Improving a nanobody against a bacterial DUF4398 protein

The starting design is a nanobody that sits against the helices of its target, a bacterial DUF4398 domain-containing protein.

Target sequence: MDRLVALAVVAVSLGACGGMSREAARREVQQLTVLYQENRPKFVVQKQEMIQAKSCERATALRAAADELVKEAAMSPSKDDTLTLVQMELNQAAKECRAK

Starting nanobody: EVQLAESGGGLVEPGGSLRLSCAASGRTSSIDYMGWGRQAPGKQRELVATISNDGRKIYVDSVKGRFTISRDNAKNTVYLQMNSLKPEDTAVYYCNAFSLGDDPDDPNSWGQGTQVTVSS

Every structure and every verdict on binding here is computed, not measured. Residues are numbered sequentially along each chain, without an antibody numbering scheme.

The nanobody uses both its framework and its three binding loops, the CDRs. Its Tyr33, Leu47 and Thr50 gather around target Met88. In CDR2, Arg56 pairs with target Asp81, and Ile58 rests against target Asp81, Thr84 and Leu85. CDR3 reaches target Arg63, Gln92 and Lys95. Each variant is made from the working design, the best so far, and compared with it.

Problem: What happens with Ile58 to Tyr in CDR2 and Gly101 to Tyr in CDR3?

Solution: Predicted affinity is far lower, and the starting design stays. Ile58 lay against a target helix, and the Gly101 backbone hydrogen-bonded to target Arg63. The variant cannot be placed reliably, so crowding by either large ring is only a guess.

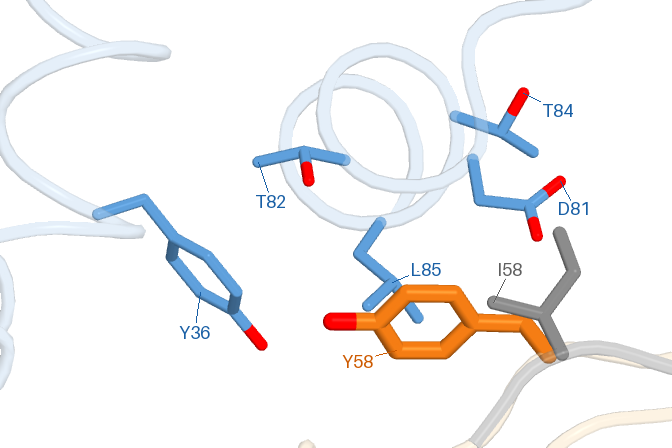
Ile58 to Tyr, overlaid on the earlier pose, with the old side chain gray, the new one orange, and target residues including Asp81, Thr84 and Leu85 blue. Throughout, dashed lines are the polar contacts of just the one model drawn; the text follows the consensus of the predictions, so the two can differ.

Problem: What about Ile58 to Gly with Asp102 to Ser in CDR3?

Solution: This pair is predicted to weaken binding greatly and is dropped. Glycine removes the hydrophobic side chain at 58, and serine cannot replace the salt bridge from Asp102 to target Arg63. Either loss could matter, but the variant has no dependable pose to inspect.

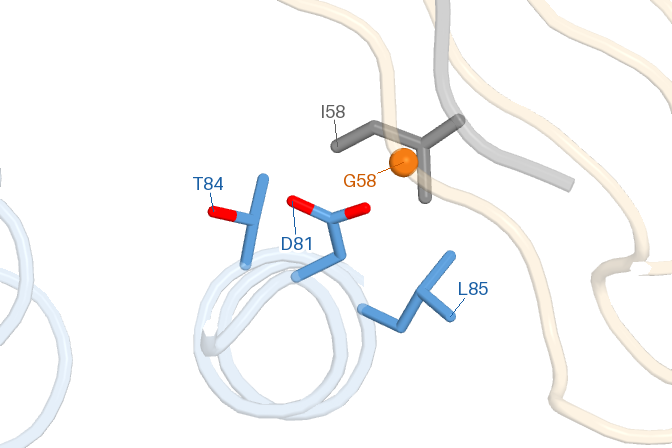
Ile58 to Gly beside target Asp81, Thr84 and Leu85.

Problem: How does Gly101 to Ser fare alone?

Solution: It is expected to enhance affinity and enters the working design. The backbone keeps its hydrogen bond to target Arg63 and adds one to target Lys95. Binder Asp106 and Asn108 gain hydrogen bonds too, although Leu100 loses its packing against target Asn91. Serine, small but less flexible than glycine, may settle the loop.

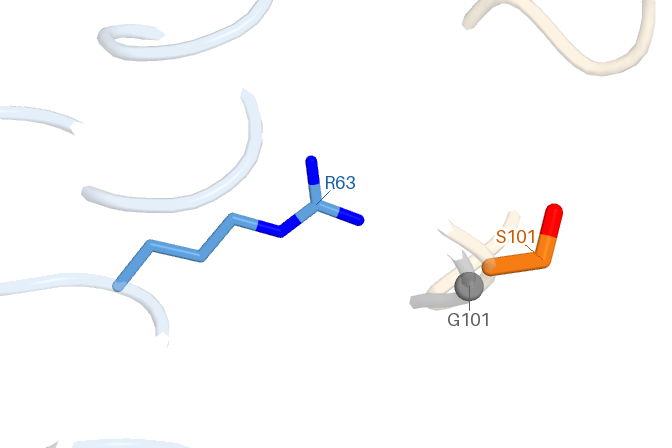
Gly101 to Ser near target Arg63.

Problem: What does Phe98 to Val do in CDR3?

Solution: Predicted affinity is about the same, and Phe98 stays. The ring lay against target Met88 and Gln92, whereas valine only grazes target Met88 and Asn91. The contacts do not explain why this costs so little.

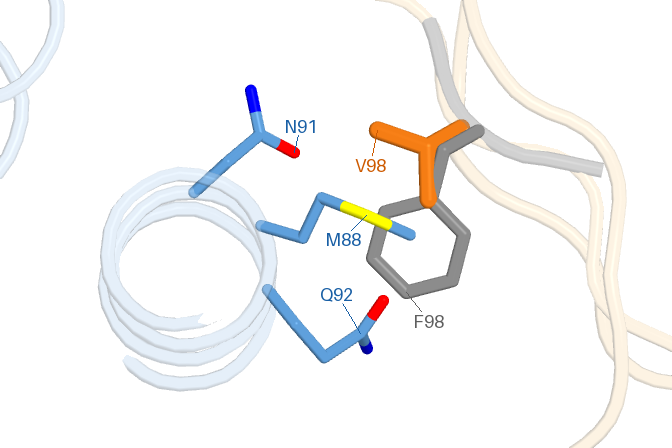
Phe98 to Val with target Met88, Asn91 and Gln92.

Problem: And Phe98 to Leu with Asp106 to Pro, also in CDR3?

Solution: The variant is expected to be a much weaker binder and is set aside. Leucine still packs against target Met88, but proline loses the backbone hydrogen bond to target Lys95, and binder Ser99 and Asn108 lose bonds to the same helix. Since valine was tolerated at 98, a loop distorted by proline is the likelier cause, though neither mutation is isolated.

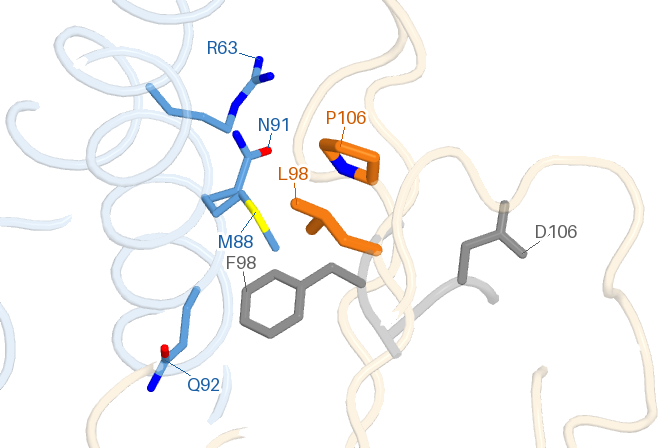
Phe98 to Leu and Asp106 to Pro with target Arg63, Met88, Asn91 and Gln92.

Problem: What follows from Ile58 to Arg in CDR2 and Asn108 to His in CDR3?

Solution: Predicted affinity falls sharply, so neither is kept. Arginine preserves the packing at 58 and pairs with target Asp81, but brings positive charge near target Lys79. Histidine loses the hydrogen bonds to target Asn91, Gln92 and Lys95. The nanobody also shifts, breaking the salt bridge from its Glu46 to target Arg40.

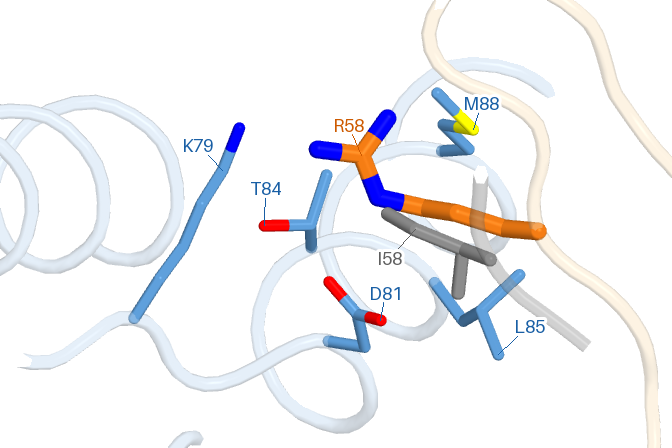
Ile58 to Arg among target Lys79, Asp81, Thr84 and Leu85.

Problem: How do Ser99 to Tyr and Asp103 to Ser, both in CDR3, affect the design?

Solution: Together they are predicted to strengthen binding and are carried forward. Tyr99 gives up serine's backbone bonds to target Asn91 and Lys95, and Ser103 only brushes the target where aspartate had no stable contact. The benefit may be indirect, since binder Asp102 gains a backbone bond to target Arg63 and a salt bridge to target Lys95.

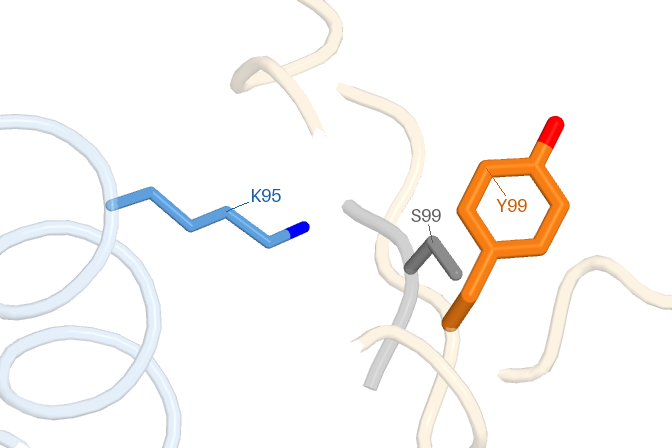
Ser99 to Tyr near target Lys95.

Problem: What comes of Tyr33 to Val in CDR1 and Thr50 to Val in CDR2?

Solution: They are expected to reduce affinity greatly and are discarded. Position 33 trades target Thr84 for Met88, while position 50 keeps target Met88 and adds Leu85. Losing tyrosine's broad ring may outweigh that gain, but the contacts hardly account for so large a drop.

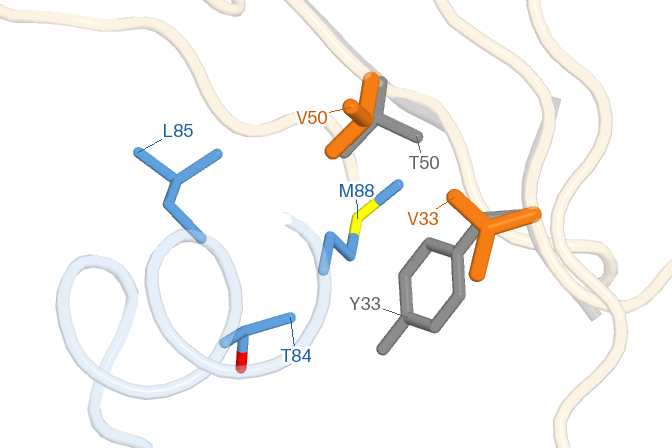
Tyr33 to Val and Thr50 to Val with target Thr84, Leu85 and Met88.

Problem: What about Thr50 to Ile in CDR2 with Ser101 to Glu in CDR3?

Solution: Predicted affinity is higher, and both join the working design. Isoleucine covers target Leu85 as well as Met88, where threonine reached only the latter. Ser101 has no lasting contact by this stage, nor does glutamate. A better hydrophobic fit at 50 is a plausible reason, though it is not tested alone.

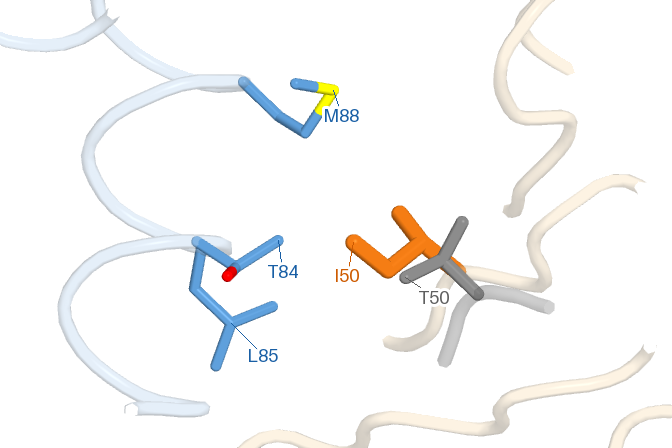
Thr50 to Ile beside target Thr84, Leu85 and Met88.

Problem: How does Tyr59 to His in CDR2 turn out?

Solution: Predicted binding is essentially unchanged, and Tyr59 remains. Either ring only skims target Leu85, suggesting a peripheral position. Binder Val60 gains packing against that leucine without evident benefit.

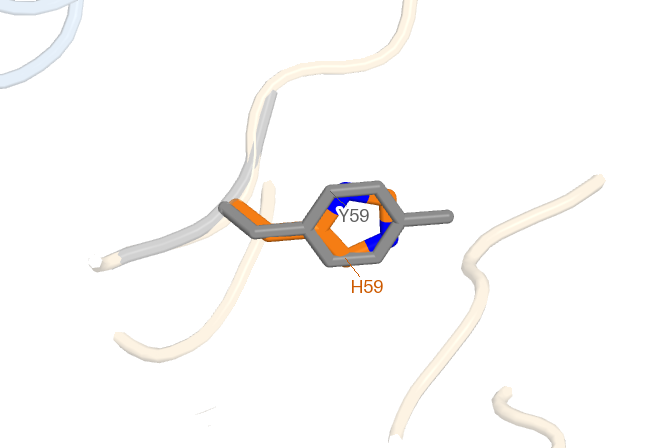
Tyr59 to His, with no target residue close enough to draw.

Problem: What is the effect of Asp105 to Pro in CDR3?

Solution: The mutation is predicted to weaken binding and is not kept. It removes a salt bridge to target Arg98 and offers no stable contact in return. Binder Asp102 also loses its bridge to target Lys95 and its backbone bond to target Arg63, so both charge and loop shape may matter.

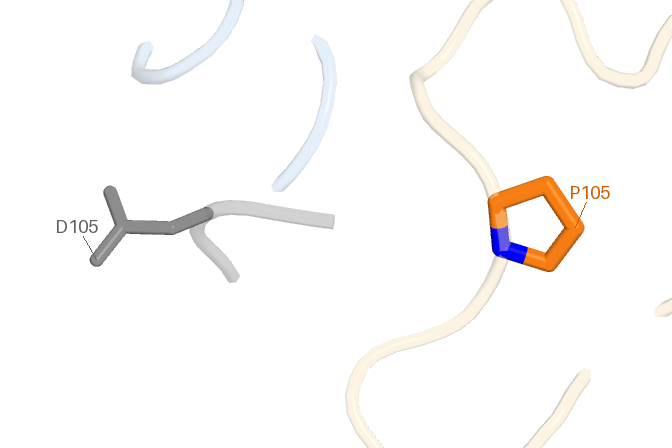
Asp105 to Pro, with the old binder overlaid on the new pose and no target residue within drawing range.

Problem: What happens in CDR3 with Phe98 to Tyr and Tyr99 to Arg?

Solution: A much weaker binder is expected, so the working design stands. Tyr98 gains a hydrogen bond to target Asp67 but leaves target Gln92. Arg99 loses the backbone bond to target Asn91 and approaches target Arg63, whose salt bridge with binder Asp102 breaks. Added positive charge may suit this basic patch poorly.

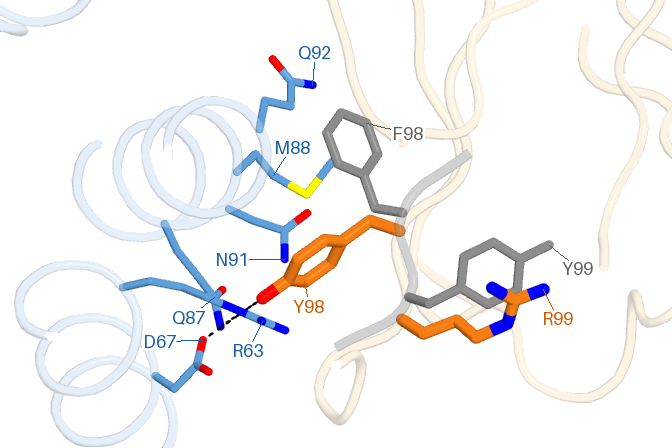
Phe98 to Tyr and Tyr99 to Arg with target Arg63, Asp67, Met88, Asn91 and Gln92.

Problem: How does the design respond to Arg56 to Thr and Ile58 to Ala in CDR2?

Solution: Predicted affinity is lower, and both are dropped. Threonine removes a like charge near target Lys79 but gives up the salt bridge to target Asp81. Alanine still meets target Asp81 and Leu85 but no longer Thr84. The shorter side chains probably engage this helix less fully.

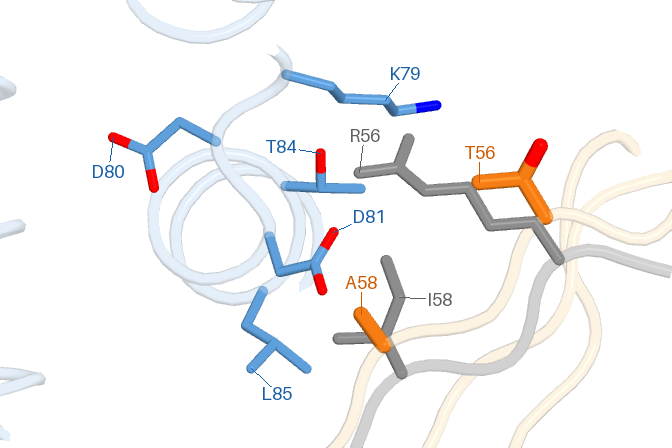
Arg56 to Thr and Ile58 to Ala with target Lys79, Asp81, Thr84 and Leu85.

Problem: What of Arg56 to Lys in CDR2 with Leu100 to Glu in CDR3?

Solution: The pair is expected to reduce affinity and is left behind. Lysine keeps the bridge to target Asp81 but loses the packing against target Lys79. Of leucine's light contacts, glutamate retains only target Arg63, and binder Tyr99 loses its backbone bond to target Asn91. Either mutation could be responsible.

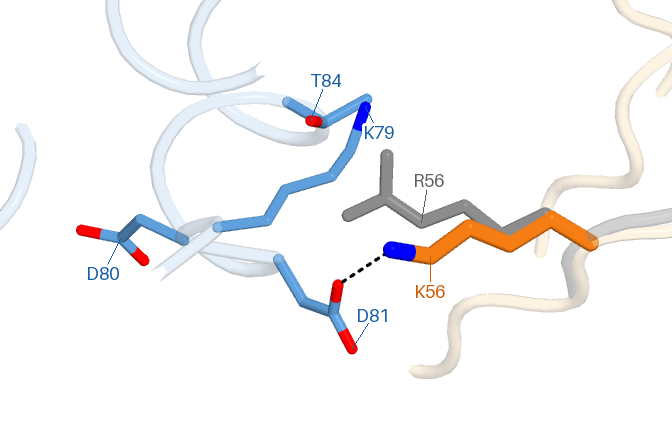
Arg56 to Lys near target Lys79, Asp80, Asp81 and Thr84.

Problem: What results from Asp102 to Pro and Asp105 to Asn in CDR3?

Solution: Binding is predicted to weaken greatly, so both aspartates stay. Asp102 formed salt bridges with target Arg63 and Lys95, and Asp105 with target Arg98. Neither neutral replacement holds a contact, which suggests that charge pairing matters here, although proline may also reshape the loop.

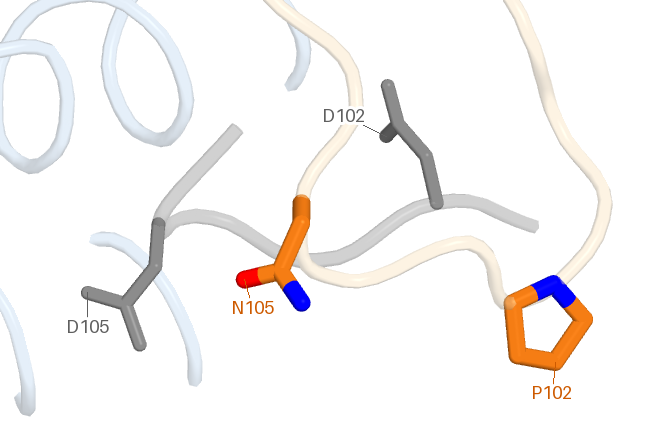
Asp102 to Pro and Asp105 to Asn, with the old binder overlaid on the new pose and no target residue near enough to show.

Problem: How do Tyr33 to Arg in CDR1 and Pro104 to Ala in CDR3 fare?

Solution: This variant is expected to be a weaker binder and is not adopted. Arginine exchanges packing against target Thr84 and Met88 for a hydrogen bond to target Gln87. Proline rested against target Arg98, whereas alanine makes only glancing contacts. Lost packing at either site may explain the decline.

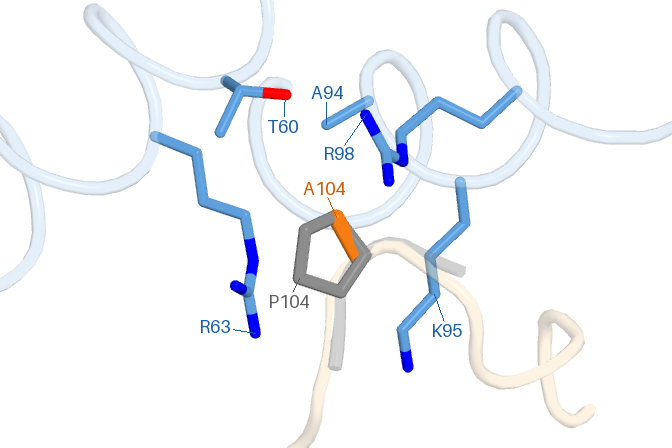
Pro104 to Ala among target Thr60, Arg63, Ala94, Lys95 and Arg98.

The best design overall carries Thr50 to Ile, Ser99 to Tyr, Gly101 to Glu (by way of Ser) and Asp103 to Ser. Its predicted affinity is far higher than the starting design's, and its interface is modelled with confidence.

Final nanobody: EVQLAESGGGLVEPGGSLRLSCAASGRTSSIDYMGWGRQAPGKQRELVAIISNDGRKIYVDSVKGRFTISRDNAKNTVYLQMNSLKPEDTAVYYCNAFYLEDSPDDPNSWGQGTQVTVSS

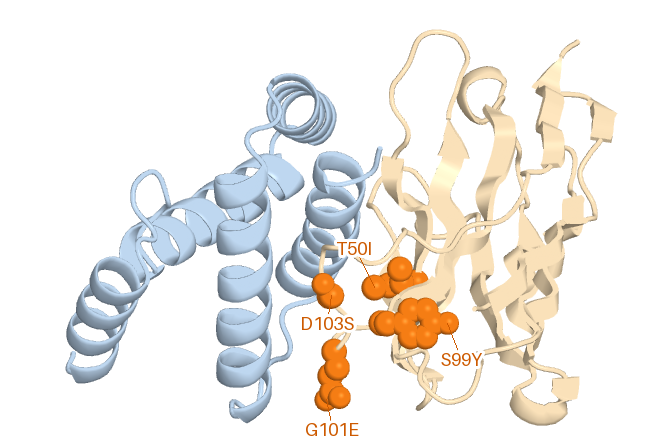
The final complex, with the target pale blue, the binder pale orange and the side chains that differ from the start as orange spheres.

Against this target, the predictions favor hydrophobic cover for target Thr84, Leu85 and Met88, supplied by an aromatic Tyr33 and by Ile50 and Ile58 on the binder. They also favor complementary charges, with binder Arg56 at target Asp81 and binder Asp102 and Asp105 facing target Arg63, Lys95 and Arg98. The binder's polar Asn108 hydrogen-bonds to target Gln92, while framework Glu46, Leu47 and Trp110 extend the interface. Binder position 98 tolerates valine, and 59 tolerates histidine.

The predictions disfavor proline at binder position 105. On the less certain evidence of paired mutations, they also disfavor proline at 102 or 106, arginine at 99, and the replacements tried for binder Tyr33, Arg56, Ile58 and Asn108.